Biochemist: The binder covers a helix of the target, along with a nearby strand and loops. The target is 2-amino-4-hydroxy-6-hydroxymethyldihydropteridine pyrophosphokinase from Acidobacteriota, and the binder is a 69-residue miniprotein.

Target sequence: MTLMQMDADNTLAYISLGSNLGDRAGNLLLAVRGLIEADLVVRRLSTIYETDPLDMDTDLKFLNMVAEVQVGGTSPTQLMARLLRIEYSLGRGEKHPGPKEPRTIDLDIIFFGSQVVNSDFVTIPHPRMHLRKFVLRPLAELVPNFVHPVLKTEIVELLAASEDTSAAHRWSPNVHAKGGTAAGAEG

Starting binder: MEKLSAEEDVFLFLKKFRKLLRSKKKLTKKEFEDAIKEVKKHAPDDEEIYSDFLWILEEMKKDNLIKDE

Here is the predicted structure of the unmutated complex.
């Protein structure tokens, strides 16, 4: 009864946010504002991580974070469409010259409650989240003991077992002023 | 070729649409018209999906992301 009462009031989704173009932290904040304007209840945000680009034609580093949102009656497909609208809206403001375009904002659904959705439009849980430190680190801040509904493994265990050797460090504005302090900084 | 279920048609369209949006490539006029048609065909049961996709398509038009030919 009591435990069911809490679950009956919310479905929580976890959204990965990333930016490697322009004012990266500002773009993350604008995306969070977009979620709020879409009538999603943003419950928690992870810290921001600076991460190496994966499979990109650029050396531009990403800033990444995860948002925990309460979706109400919104379906996974509805949520994905709304995220695409936010991506398009924010991407209009900046244009990268040249033949390959970095991303102003990249929004992906990691989890939608414990649902497993396998469609061509959206796959939930995100099919590569367990391979990516830039997803697992911020996610573990929010829900370290959440059990992945397909892999049957806690997030903290997925992070510990990850073979992703890419850099993923906590980011703050003051860390990047001058003199970059990569070595030994933990965040 | 022609025997896809309505559900399979929706999923194939959404996959193409998602890919086109993230590539930021211009659409041909036919691709744009086909996308509008597909959104309207499959959105009557879910106005939020319809509204979001249609909004994106109309803004692409305003942004000159639809080819003249």
């Amino acid at each position: 009864m009591t435990l069911m009462q809490m679950d009956a009031d919310n479905t929580l989704a976890y959204i990965s946010l990333g930016s490697n173009l322009g004012d990266r932290a500002g773009n993350l904040l604008l995306a969070v504002r977009g979620l709020i304007e879409a009538d999603l209840v943003v419950r928690r945000l992870s810290t921001i991580y600076e991460t190496d680009p994966l499979d990109m034609d650029t050396d531009l580093k990403f800033l990444n974070m995860v948002a925990e949102v309460q979706v109400g009656g919104t379906s996974p497909t509805q949520l994905m469409a709304r995220l695409l609208r936010i991506e398009y809206s924010l991407g209009r403001g900046e244009k990268h010259p040249g033949p390959k375009e970095p991303r102003t904002i990249d929004l992906d659904i990691i989890f939608f409650g414990s649902q497993v959705v396998n469609s061509d439009f959206v796959t939930i849980p995100h099919p590569r989240m367990h391979l990516r430190k830039f997803v697992l680190r911020p996610l573990a801040e929010l829900v370290p003991n959440f059990v992945h509904p397909v892999l049957k493994t806690e997030i903290v265990e997925l992070l510990a077992a990850s073979e992703d050797t890419s850099a993923a460090h906590r980011w703050s504005p003051n860390v990047h002023a001058k003199g970059g302090t990569a070595a030994g900084a933990e965040g | 070729m022609e025997k896809l279920s309505a559900e399979e048609d929706v999923f194939l369209f959404l996959k193409k649409f998602r890919k086109l949006l993230r590539s930021k490539k211009k659409l041909t006029k036919k691709e744009f018209e086909d996308a509008i048609k597909e959104v309207k065909k499959h959105a009557p049961d879910d106005e939020e999906i319809y509204s979001d996709f249609l909004w994106i398509l109309e803004e692409m038009k305003k942004d000159n992301l639809i080819k003249d030919e």

How do they fit together?

Structural biologist: The binder's third helix lies along the target helix from Thr77 to Ser89, while its first helix reaches target Asp108 and the loop around Phe121. The structures and the effects on binding are all computed, not measured.

Biochemist: Is Asp52Tyr, in the binder's third helix, harmful or helpful?

Structural biologist: Harmful, the prediction says. Asp52 forms salt bridges with target Arg82 and Arg85, and with tyrosine the binder has no reliable placement. A bulky, neutral ring probably suits this positive patch poorly.

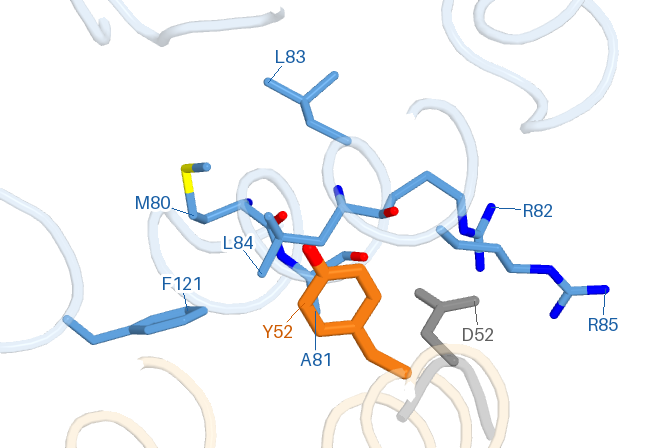
Asp52Tyr overlaid on the earlier pose near target Arg82 and Arg85, with the old side chain gray, the new one orange and target residues blue. These views use one predicted model apiece and draw its polar contacts as dashes; the discussion ignores those that don't recur across predictions.

Biochemist: Is binding enhanced by Phe11Gln, in the first helix?

Structural biologist: Yes, predicted binding is enhanced. Phe11 rests against target Ser119, whereas glutamine hydrogen-bonds to it, so a polar partner seems to suit that serine. Although binder Met60 loses a backbone hydrogen bond to target Tyr88, this becomes the working design.

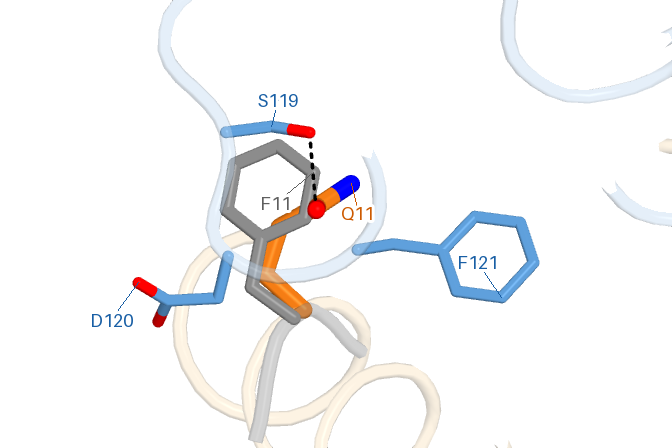
Phe11Gln beside target Ser119, Asp120 and Phe121.

Biochemist: How does Lys24Leu alter the way the binder recognises the target?

Structural biologist: Predicted recognition worsens sharply. This loop lysine pairs with target Glu94, while leucine settles against target Tyr88 instead. The new nonpolar contact apparently cannot replace the salt bridge, so Lys24 stays.

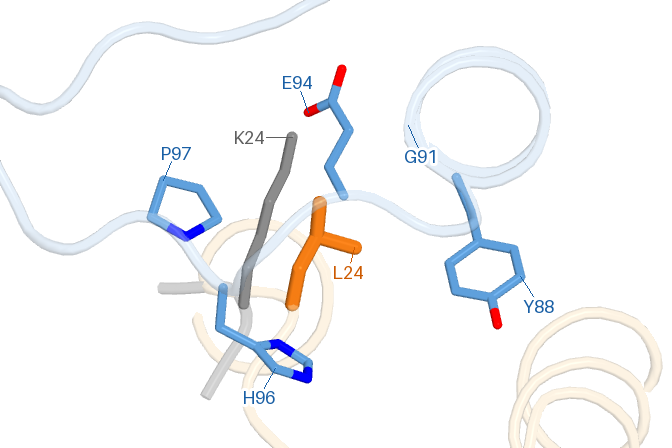
Lys24Leu with target Tyr88, Glu94 and Pro97.

Biochemist: Does Lys15Pro + Met60Ala improve binding, or is it a liability?

Structural biologist: It's a predicted liability. In the first helix, Lys15 lies against target Asp120, but proline only grazes Phe121. In the third, alanine keeps little of methionine's contact with target Tyr88. The binder shifts, and its Arg18 lets go of Phe121. Proline may distort the helix and alanine may leave a gap, but their effects can't be separated.

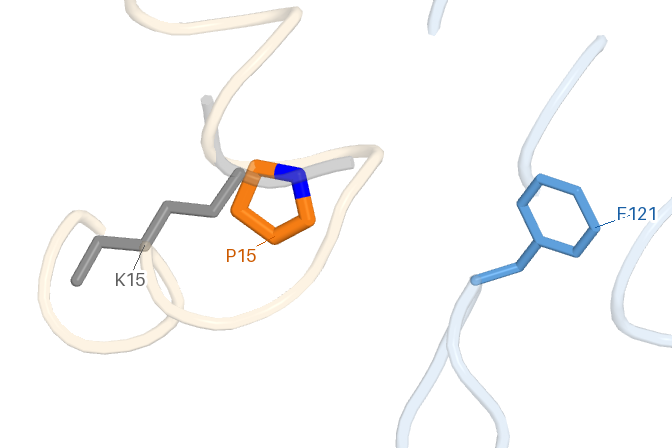
Lys15Pro near target Phe121, with the old binder superimposed on the new pose.

Biochemist: Is Leu12Glu + Asp46Ser helpful or harmful?

Structural biologist: Harmful, as modelled. Leu12, in the first helix, just brushes target Asp120, and glutamate puts a like charge beside it. Asp46, in a binder loop, hydrogen-bonds to target Gln78, while serine finds no lasting partner. Repulsion, the missing bond or both could be responsible.

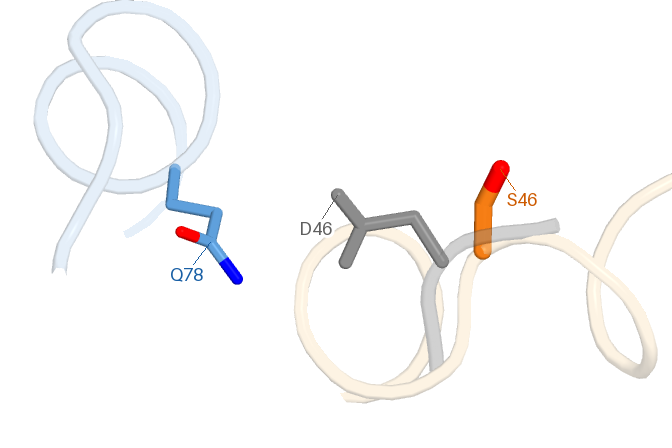
Asp46Ser and target Gln78.

Biochemist: Does the Ile56Val variant bind any better?

Structural biologist: No, computed binding is diminished. From the third helix, Ile56 nestles among target Leu84, Arg85 and Tyr88. Valine, one carbon smaller, no longer reaches Leu84. The binder moves, its Arg22 loses a hydrogen bond to the target's Leu107 backbone, and its Glu59 leaves Tyr88. That carbon seems to help seat the binder.

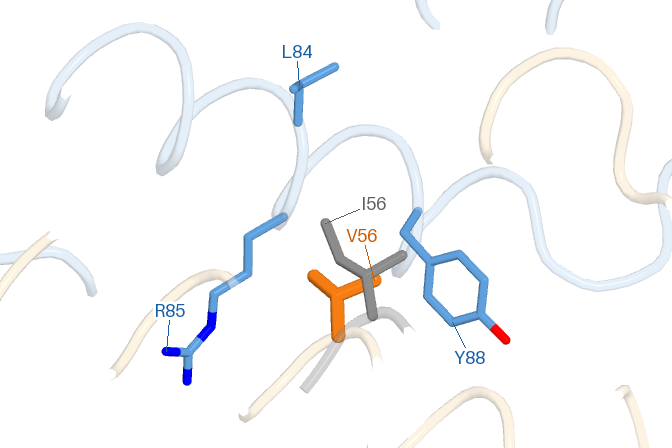
Ile56Val among target Leu84, Arg85 and Tyr88.

Biochemist: What does Arg18Lys, in the first helix, do to recognition?

Structural biologist: Recognition is predicted to improve. Lysine keeps arginine's contacts with target Leu84 and Phe121, including the hydrogen bond to the Phe121 backbone, but gives up Met80 and a salt bridge with Asp108. Those losses don't explain a gain, though the slimmer side chain may fit more easily. Lys18 joins Gln11 in the working design.

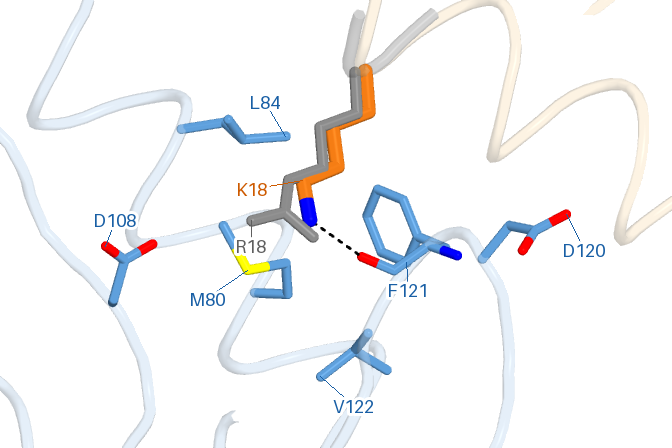
Arg18Lys with target Met80, Leu84, Asp108 and Phe121.

Biochemist: Is Asp46Glu + Ile56Leu an improvement or a liability?

Structural biologist: A serious liability, by the prediction. Glutamate loses aspartate's hydrogen bond to target Gln78, while leucine touches the same Leu84, Arg85 and Tyr88 as isoleucine. Binder Asp52 lies less closely against target Arg82, and new contacts, including a salt bridge from binder Glu48 to Arg82, don't compensate. Length at 46 or branching at 56 may matter, even with the chemistry conserved.

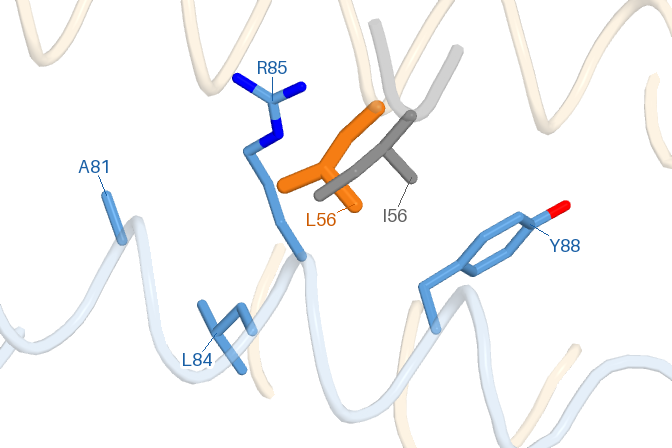
Ile56Leu against target Ala81, Leu84, Arg85 and Tyr88.

Biochemist: Does Phe53Gln, in the third helix, harm or help?

Structural biologist: It is predicted to do considerable harm. Phe53 spans target Ala81 and Phe121, and glutamine keeps only Ala81. Binder Asp46 also loses its bond to target Gln78, and binder Ile49 leaves Thr77. The ring probably provides a hydrophobic link between the target's helix and loop that an amide cannot.

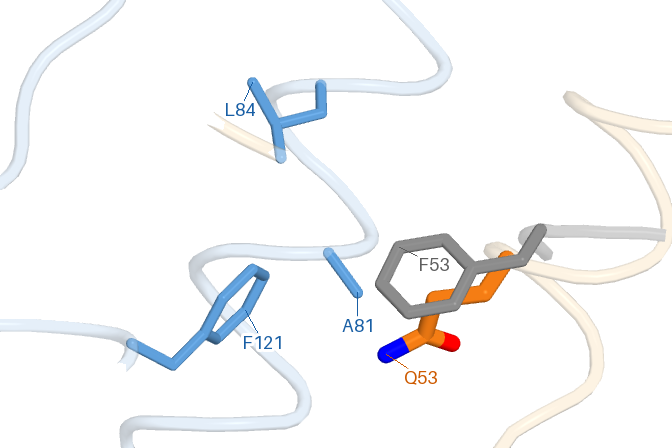
Phe53Gln near target Ala81, Leu84 and Phe121.

Biochemist: Is binding strengthened by Lys18His + Arg22Met?

Structural biologist: No, expected binding is greatly diminished, and no convincing complex emerges. In the working design, Lys18 holds target Leu84 and Phe121, while Arg22, a helical turn away, pairs with Glu87 and Asp108 and bonds to the Leu107 backbone. Removing positive charge beside those acids is a plausible cause, but neither mutation can be singled out.

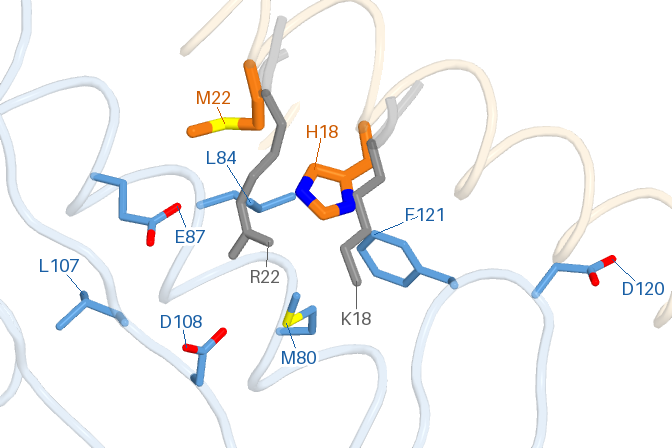
Lys18His + Arg22Met near target Glu87, Leu107, Asp108 and Phe121.

Biochemist: How does Asp63Trp, late in the third helix, affect recognition?

Structural biologist: Modelled recognition becomes much worse. Asp63 hydrogen-bonds to target Tyr88 and pairs with Arg92, whereas tryptophan merely skims Pro97. Binder Lys24 also loses Glu94 and Pro97, and binder Asp46 its bond to Gln78. A small acid seems to support a polar network that the large ring disrupts.

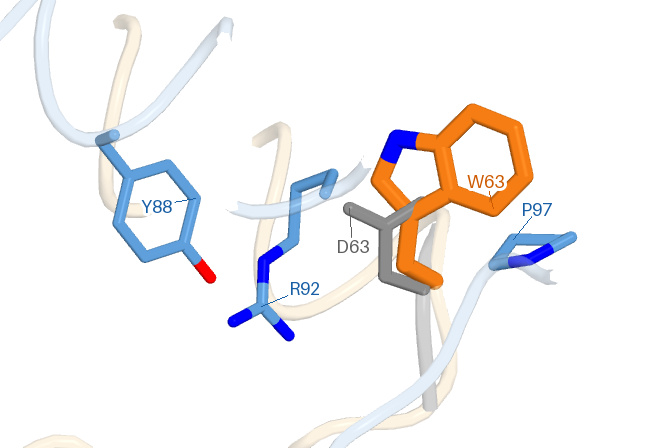
Asp63Trp with target Tyr88, Arg92 and Pro97.

Biochemist: Does Leu14Gly + Asp52Phe improve binding or count against it?

Structural biologist: It counts against predicted binding. Leu14, in the first helix, leans on target Phe121, while glycine hardly reaches Asp120. Phenylalanine contacts target Ala81, Leu84 and Arg85 but cannot make aspartate's salt bridges. The binder shifts, Lys15 and Lys18 release the target loop, and binder Arg22 approaches the like charge of target Arg103. This echoes Asp52Tyr, though the glycine could contribute too.

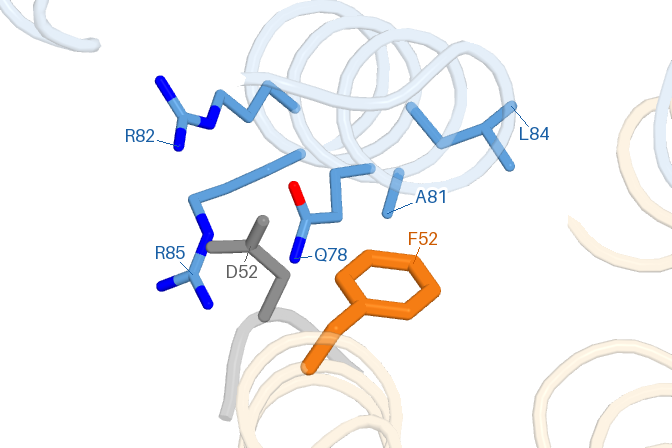
Asp52Phe beside target Ala81, Arg82, Leu84 and Arg85.

Biochemist: Is Lys15Glu + Ile56Val harmful or helpful?

Structural biologist: Very harmful, going by the prediction. The binder finds no dependable position, so the new contacts are unknown. Valine alone was already unfavorable, and replacing the lysine beside target Asp120 with an acid may add repulsion.

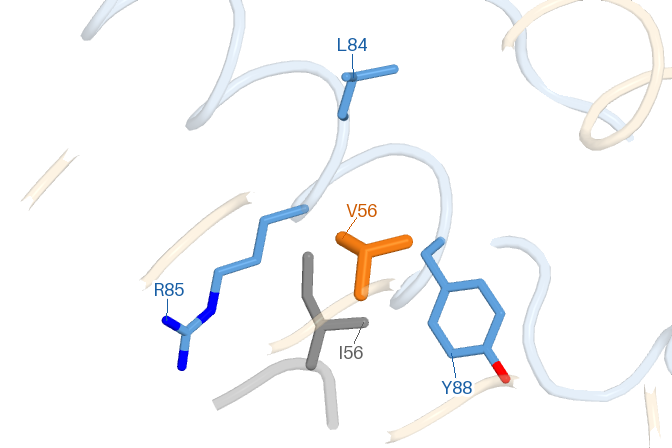
Ile56Val, from the double mutant, with target Leu84, Arg85 and Tyr88.

Biochemist: Is binding enhanced in the Met60Ile variant?

Structural biologist: No, predicted binding falls steeply. Both side chains touch target Tyr88, so the local contacts don't explain it. Elsewhere, binder Lys24 leaves target Pro97 and binder Asp46 loses its bond to Gln78. Perhaps the stiffer, branched isoleucine cannot adapt to the tyrosine as methionine does.

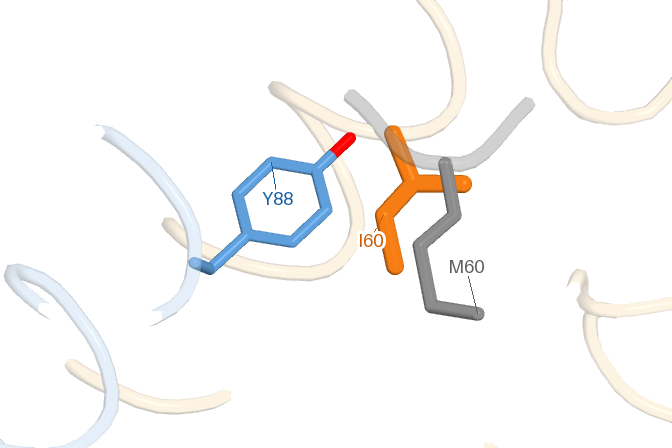
Met60Ile beside target Tyr88.

Biochemist: How does Leu14Gly + Ile49Val change recognition?

Structural biologist: Predicted recognition improves, and both mutations enter the working design. Glycine retains only a trace of leucine's contact with target Phe121. In the third helix, valine keeps isoleucine's contacts with target Thr77 and Gln78 but drops Ala81. Binder Arg22 leaves Leu84, while binder Gln11 gains a hydrogen bond to Thr77 and lies closer against Ser119. The smaller side chains may let Gln11 settle in, but neither earns the credit alone.

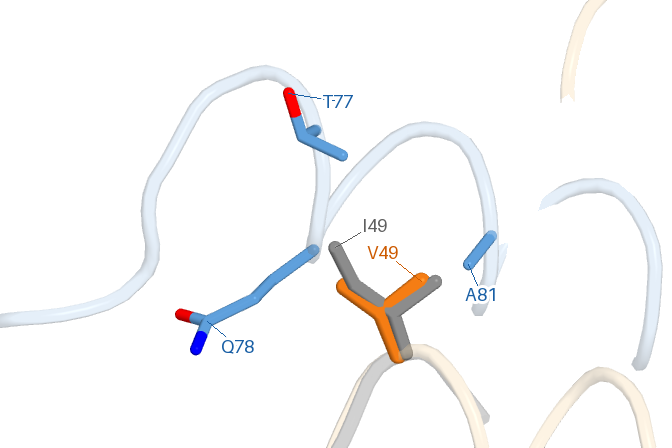
Ile49Val with target Thr77, Gln78 and Ala81.

Biochemist: Which design is best overall?

Structural biologist: The one carrying Phe11Gln + Leu14Gly + Arg18Lys + Ile49Val. It is predicted to bind far better than the starting binder, with a confidently modelled interface.

Final binder: MEKLSAEEDVQLFGKKFKKLLRSKKKLTKKEFEDAIKEVKKHAPDDEEVYSDFLWILEEMKKDNLIKDE

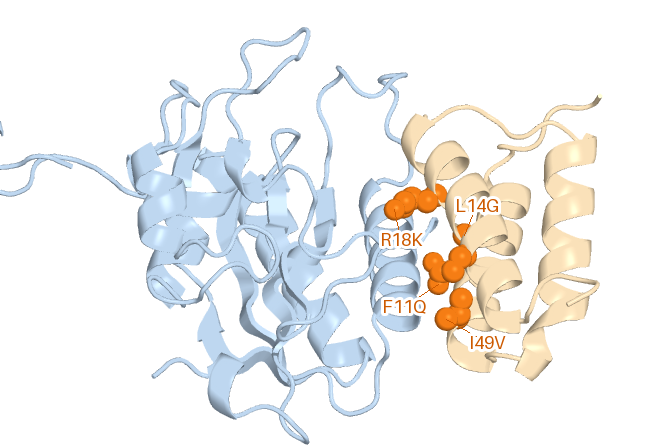
The whole final complex, with the target pale blue, the binder pale orange and side chains that differ from the start as orange spheres.

Biochemist: So what does this target want from a binder?

Structural biologist: The predictions favor a hydrophobic center: binder Phe53 across target Ala81 and Phe121, Ile56 reaching Leu84, and a flexible Met60 against Tyr88. Around it they favor matched charges, with binder Asp52 facing Arg82 and Arg85, Glu59 and Asp63 facing Arg92, Arg22 facing Glu87 and Asp108, and Lys24 facing Glu94.

They also favor hydrogen bonds from binder Gln11 to Ser119 and Thr77, from Lys18 to the Phe121 backbone, and from Asp46 to Gln78. Smaller residues at 14 and 49 do well as a pair. The evidence for binder positions 15, 22 and 46 rests on double mutants, and Glu59 is never varied.

They disfavor trading salt bridges for bulky nonpolar side chains, replacing the ring at 53 with an amide, and probably placing acids near target Asp120. Even conservative swaps at binder positions 56 and 60 fare worse, so the center appears to need the right shape as well as hydrophobicity.